The starting design is a nanobody modelled against a 4,5-dioxygenase. It sits mainly on its CDR3 loop, which lies across several target strands and the loops beside them, while CDR1 reaches toward the target's N-terminus. All structures and outcomes here are computed predictions that have not been tested in the laboratory.

Target sequence: MNTNTDIAGFHAHIYFDTASREAAARVREGLGAKFDVRLGRWHEQPVGPHPKSMYQVAFLPHQFGEVVPWLMVNREGLDILVHPETGDDVKDHTDNSLWLGEKLPLNIEFLQRLKTI

Starting nanobody: AVQLQASGGGFVQPGGSLRLSCAASGFTLRASIMNWFRQAPGKEREFVSEIRGRGGRTYYADSVKGRFTISRDNSKNTVYLQMNSLRAEDTATYYCAKRFEFDFYDPPIYYWGQGTQVTVSS

In silico complex, binder last:
Amino acid sequence: MNTNTDIAGFHAHIYFDTASREAAARVREGLGAKFDVRLGRWHEQPVGPHPKSMYQVAFLPHQFGEVVPWLMVNREGLDILVHPETGDDVKDHTDNSLWLGEKLPLNIEFLQRLKTI
Amino acid sequence: AVQLQASGGGFVQPGGSLRLSCAASGFTLRASIMNWFRQAPGKEREFVSEIRGRGGRTYYADSVKGRFTISRDNSKNTVYLQMNSLRAEDTATYYCAKRFEFDFYDPPIYYWGQGTQVTVSS
């Protein structure tokens, strides 16, 4: 029996462009200094379902209540996607997602093609 | 704080068995992807085994298939590696790790436990 309460971790995606890259760097430095999170690579070009530059941050479920509120007040206007890891990438980026700032248009069709249903 | 405490290593003769344990604290194993890796002197750290959170699907390096079994006990928040038919080439420090899954465009990152030494020698 599978349940949607089994969350292995969370991702946050910090979106930026050329004008806001320095803000994204400050947010990244703050996350690394304050929390035991895992920081992905800088993606200066769109990758996967993401429509613009971003980096991802991976963290554990018990850290959600510290990391997400910190992002709410320290994101410097950046748009941020937060989603769980439940094993269903499509749902995690859609129904299960949380957006700080503006919701960006993700390429969900890309995620659907990665699933071999 | 997240901790992975590996134990159960030791000296064993070829053909013998050992069971490694990895007690986790600071997170729940049930939903986690957990790994065993090993590193022999002078070699790079290598994948040994993985157990997935949902469904409990298991994966093994070819060199250990049929001899090693990964399992977990969610009530004890502990992962195990049963090692049978041990050979001299299994001598290594064994590490338990939580696999931190990024989306496919970034390499995975691990929380590593402290290693436990396994020595297979006559």

Numbering runs sequentially along each chain and follows no antibody scheme. In CDR3, F100 rests against target R38, A58, F59 and L60, and F102 covers the neighbouring surface around target G40 and Q56. Binder K98 hydrogen bonds to the backbone of target A8, and binder D106 to target R41, H43 and Q56. In CDR1, R30 forms a salt bridge with target D6. Each mutant is made from the best design so far, the incumbent, and compared with it.

The first mutant, F100K with F102S, is predicted to underperform the incumbent. Both phenylalanines lay against target R38 and A58, and with a charged and a small polar side chain in their places, the binder cannot be placed with confidence. Lost nonpolar contact is a plausible cause.

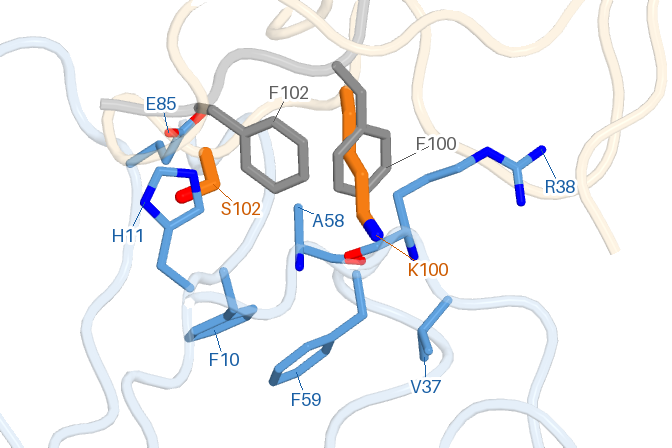
F100K and F102S near target R38, A58 and F59, with old side chains gray, new ones orange and target residues blue. These views use one predicted model apiece and draw its polar contacts as dashes; the description keeps to bonds found in a majority of the models.

For P107A with I109F, the prediction is impaired binding. In the incumbent, these CDR3 residues lean on target R41 and R38, respectively. The mutant has no reliable pose, so contacts cannot tell us whether losing proline's stiffness or adding a bulky ring matters more.

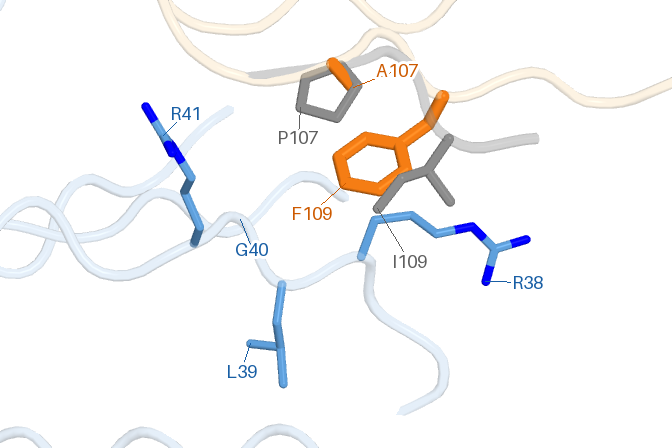
P107A and I109F beside target R38, L39, G40 and R41.

Relative to the incumbent, R54Y, F100I and Y111F weaken the modelled association. R54, in CDR2, donated a hydrogen bond to the backbone of target T86, while F100 and Y111 both touched target R38 and L60. The new placement is too uncertain to show which contacts survive.

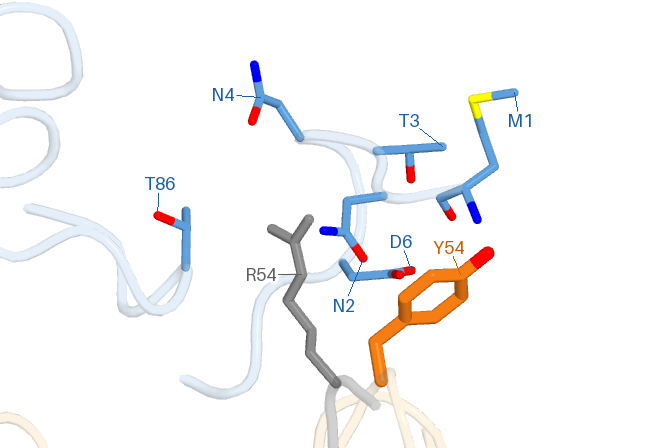
R54Y near target N4, D6 and T86.

For predicted binding, the combination of R54S, F102T and Y110D is detrimental. It removes the arginine that reached target T86 and the ring over target G40, and puts an acid where Y110 only grazed target R38. No dependable pose emerges to separate these effects.

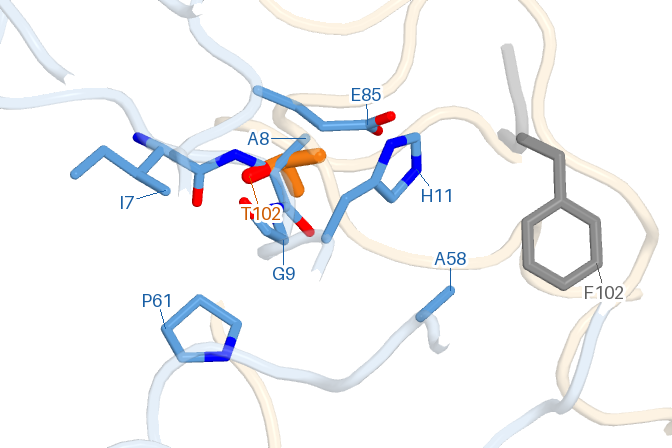
F102T with target H11, A58 and E85.

Should the binder carry R54T, K98M and F100R, its affinity is expected to fall. The pose is again uncertain, but chemistry offers clues: methionine cannot make lysine's hydrogen bond to target A8, and arginine brings positive charge to a site bordered by target R38.

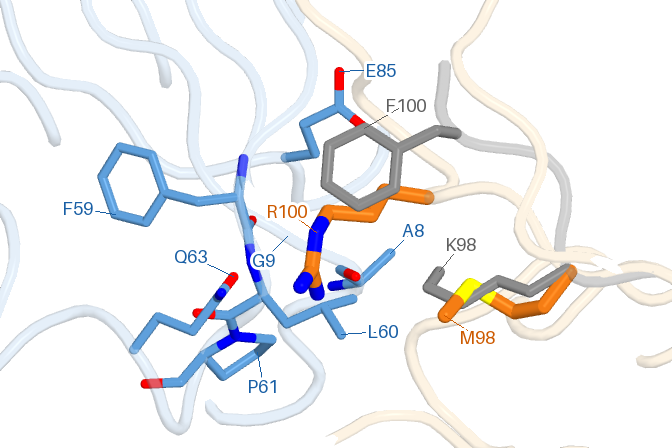
K98M and F100R near target A8, F59 and L60.

With F102N and I109Q, the binder is predicted to outperform the incumbent by a wide margin. N102 trades the ring's broad packing for a hydrogen bond to target Q56. Q109 still lies against target R38, and its amide adds a hydrogen bond to the backbone of target L39. These new bonds may outweigh the losses, which include binder D106's bond to target Q56. Both substitutions are carried forward.

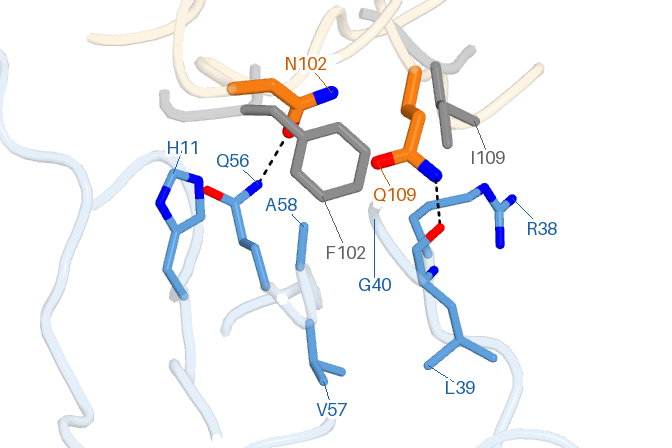
F102N and I109Q with target R38, L39, Q56 and A58.

Modelling R54N, Y105D and Q109H gives greatly impaired binding. N54 bonds to the target backbone at T86, whereas the incumbent's arginine reaches G87. D105 keeps contact with target V47 and gains a backbone bond to target R41, but leaves target H43. H109 loses the bond to target L39, which may be part of the cost.

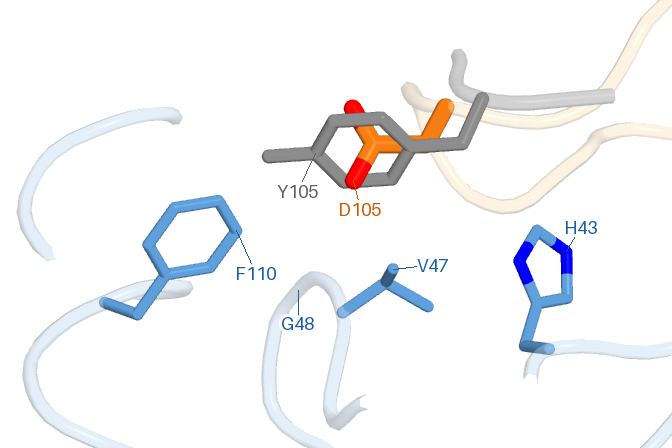
Y105D near target H43, V47 and G48.

Compared with the incumbent, D106S with Y111F greatly weakens the predicted association. Serine keeps the hydrogen bond to target H43 but no longer lies against target R41, while F111 stays on target L60. Removing a negative charge beside that arginine may cost more than new backbone bonds to target Q56 return.

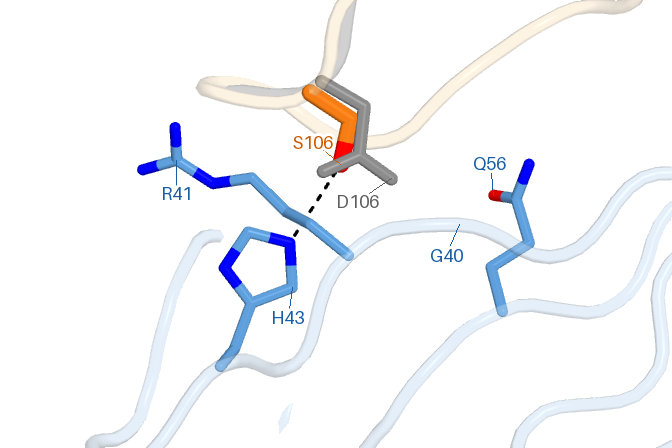
D106S among target G40, R41, H43 and Q56.

A31P, E101K and D103L together are beneficial for computed binding. E101 held a negative charge close to target D89, whereas K101 forms salt bridges with target E85 and D89, turning likely repulsion into attraction. L103 exchanges a hydrogen bond to target H50 for packing against target M54 and Q56. In CDR1, P31 adds target I7 and T86 to alanine's contacts. Any of these could contribute, and all three are kept.

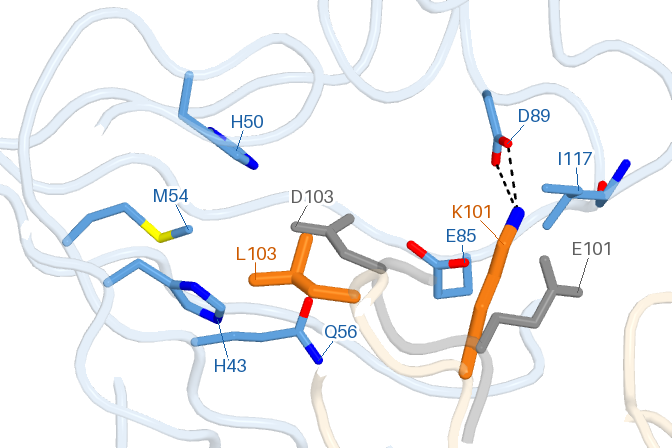
E101K and D103L with target H50, M54, Q56, E85 and D89.

If the binder takes on S32G, K98V and Y105F, its predicted affinity drops sharply. Position 32 still only brushes target A8, and position 105 keeps its backbone bond to target R41. The likeliest cause is the short valine, which loses both lysine's bond to target A8 and its contact with target L60.

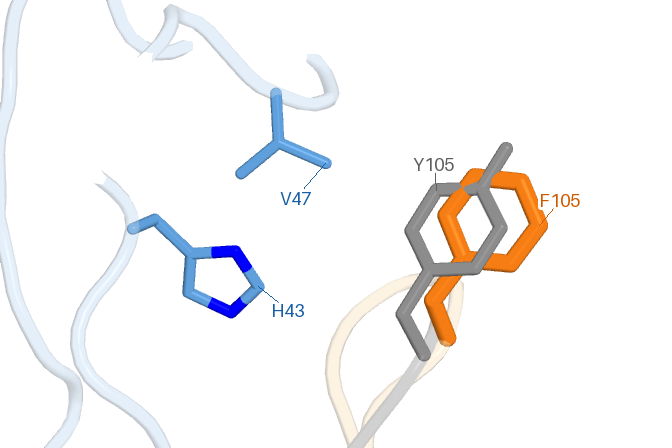
Y105F beside target H43 and V47.

The mutant with F100H, D106R and Y110F falls far short of the incumbent in the predictions and has no trustworthy pose. D106 bonded to target H43 and the backbone of R41, so an arginine there would face another positive charge. Histidine also makes the packing ring at 100 more polar. Y110 bonded to target R38 through its backbone, which phenylalanine could in principle still do.

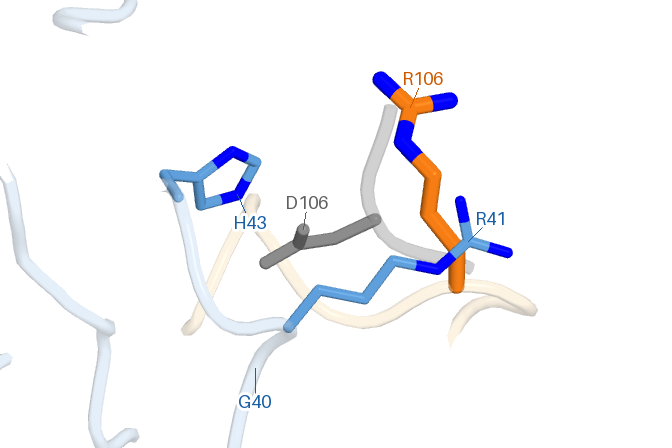
D106R near target G40, R41 and H43.

The computed result for R54N with L103M is severely impaired binding. In this incumbent, R54 forms a salt bridge with target D6 and hydrogen bonds to target N4 and T86, while L103 sits on target M54 and Q56. A short, neutral asparagine probably cannot span the arginine's network, though the mutant's placement is too doubtful to confirm it.

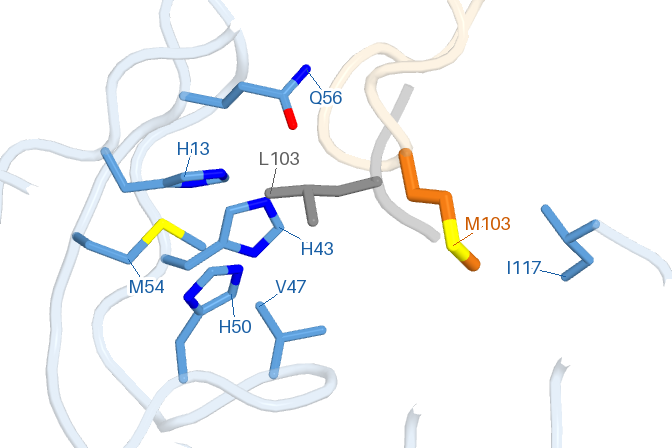
L103M near target H43, H50, M54 and Q56.

Relative to the incumbent, T28S with S32A strengthens the modelled association. In CDR1, S28 keeps threonine's backbone-to-backbone bond with target I7, now packs against that residue too, and gains a hydrogen bond to target D6. A32 remains marginal to the interface. A closer fit to the target's N-terminal loop may explain the gain, and both substitutions are retained.

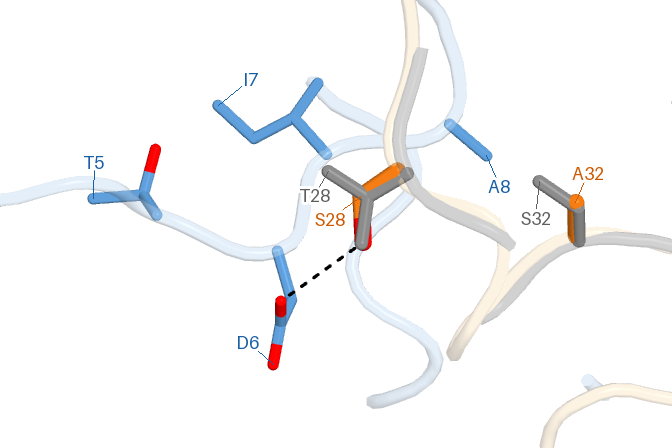
T28S and S32A along target T5, D6, I7 and A8.

For predicted binding, F27M with Y105E is strongly detrimental. M27 touches target A8 and P61, as the ring did. E105 meets target G40 and bonds to the backbone of R41, but the whole binder shifts. That movement may be the problem, since K101 loses its backbone bond to target Q56 and L103 comes off target M54.

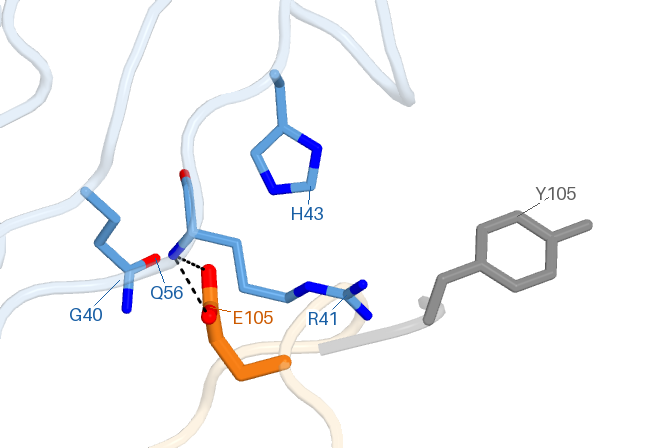
Y105E with target G40, R41, H43 and Q56, the old binder overlaid on the new pose.

Should the binder carry N102F, Y105G and D106E, its affinity is expected to rise. By now N102 hardly reaches target Q56, and the restored phenylalanine covers target R38, L39, G40, Q56 and A58. G105 keeps the backbone bond to target R41, which needs no side chain. The longer E106 preserves aspartate's hydrogen bonds and adds packing against target H43. All three are carried forward. F102 has now left in one improvement and returned in another, a reminder that a substitution must be read alongside its companions.

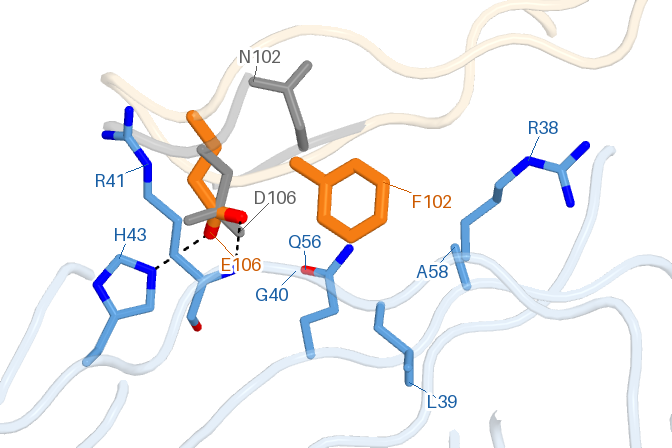
N102F and D106E against target R38, G40, R41, H43, Q56 and A58.

With F27L, S28I and K98W, the binder is predicted to do far worse than the incumbent. L27 moves from target A8 and P61 to L60, and I28 loses the hydrogen bonds to target D6 and I7. W98 still touches target A8 and L60 but lacks lysine's bond to the backbone. Added nonpolar bulk seems a poor replacement for these polar links.

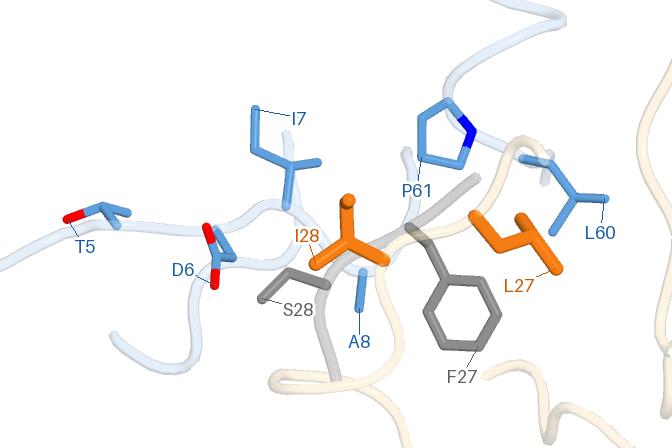
F27L and S28I near target D6, I7, A8, L60 and P61.

For F100V, K101N and E106D, the prediction is impaired binding. Valine retains only target R38 from the ring's contacts, and neutral N101 loses the salt bridge to target D89. D106 keeps its hydrogen bonds but gives up packing against target G40 and H43. Each thins the interface, so the cost may be shared.

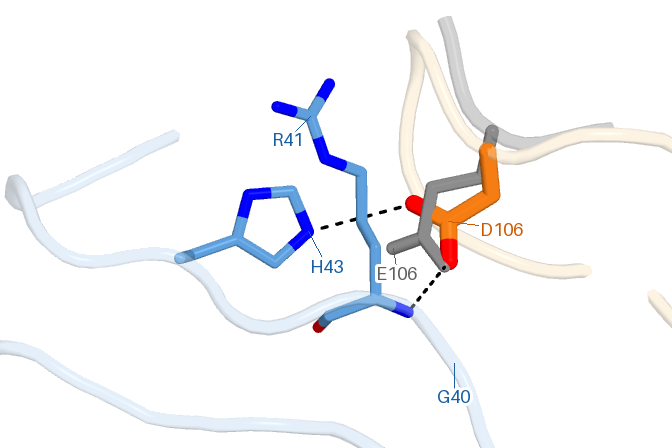
E106D beside target G40, R41 and H43.

Against the incumbent, F100E with K101T weakens the computed association. E100 touches only target A58, probably a poor use of a largely nonpolar patch. T101 keeps the backbone bond to target Q56 but loses the one to target H11, along with the salt bridge to target D89.

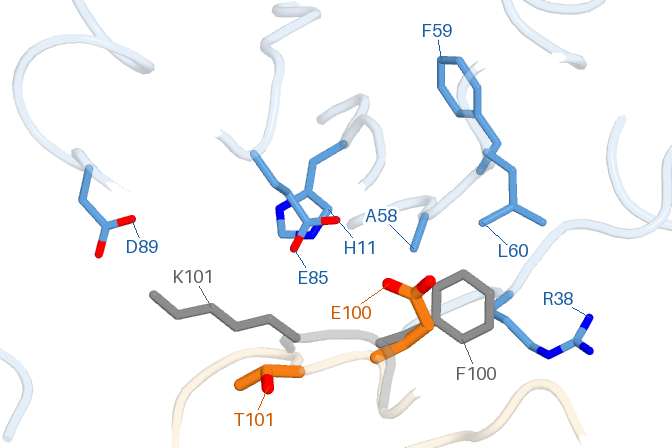
F100E and K101T with target H11, R38, A58, L60 and D89.

The best design overall is the one produced by N102F, Y105G and D106E, and it is predicted to bind far better than the start. Its net substitutions are T28S, A31P, S32A, E101K, D103L, Y105G, D106E and I109Q.

Final nanobody: AVQLQASGGGFVQPGGSLRLSCAASGFSLRPAIMNWFRQAPGKEREFVSEIRGRGGRTYYADSVKGRFTISRDNSKNTVYLQMNSLRAEDTATYYCAKRFKFLFGEPPQYYWGQGTQVTVSS

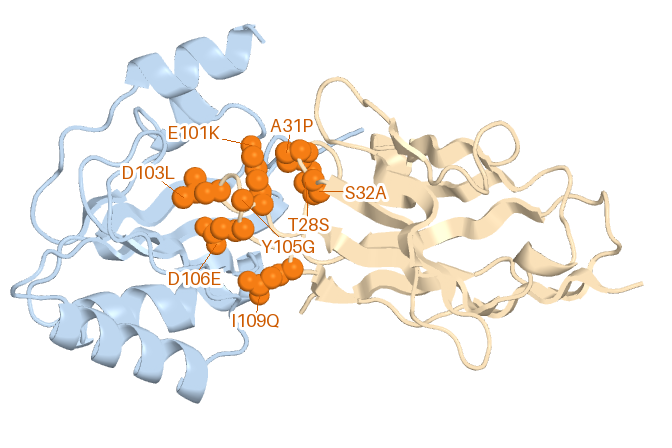
The final complex, with the target pale blue, the binder pale orange and side chains that differ from the start as orange spheres.

What this target wants has to be inferred, because no substitution was made alone. The predictions favor a CDR3 with phenylalanine at 100 on target R38, A58, F59 and L60; every mutant that replaced it did worse. They favor another phenylalanine at 102 in the final setting, although asparagine served earlier, and leucine at 103 on target M54. Around this core they favor matched charges, with lysine at 101 toward target D89 and an acid at 106, glutamate in the best design, beside target R41 and H43.

They also favor hydrogen bonds to the target's backbone, from binder K98 to A8, binder Q109 to L39 and binder S28 to I7, with binder F27, R30 and P31 lining the target's N-terminal segment. Position 105 can make its backbone bond as glycine. The changes to avoid, on these predictions, are replacing K98 or F100, removing the negative charge at 106 and putting an acid at 105. Binder R54 is also best left alone, since every mutant that replaced it did worse, although the final contacts do not explain why.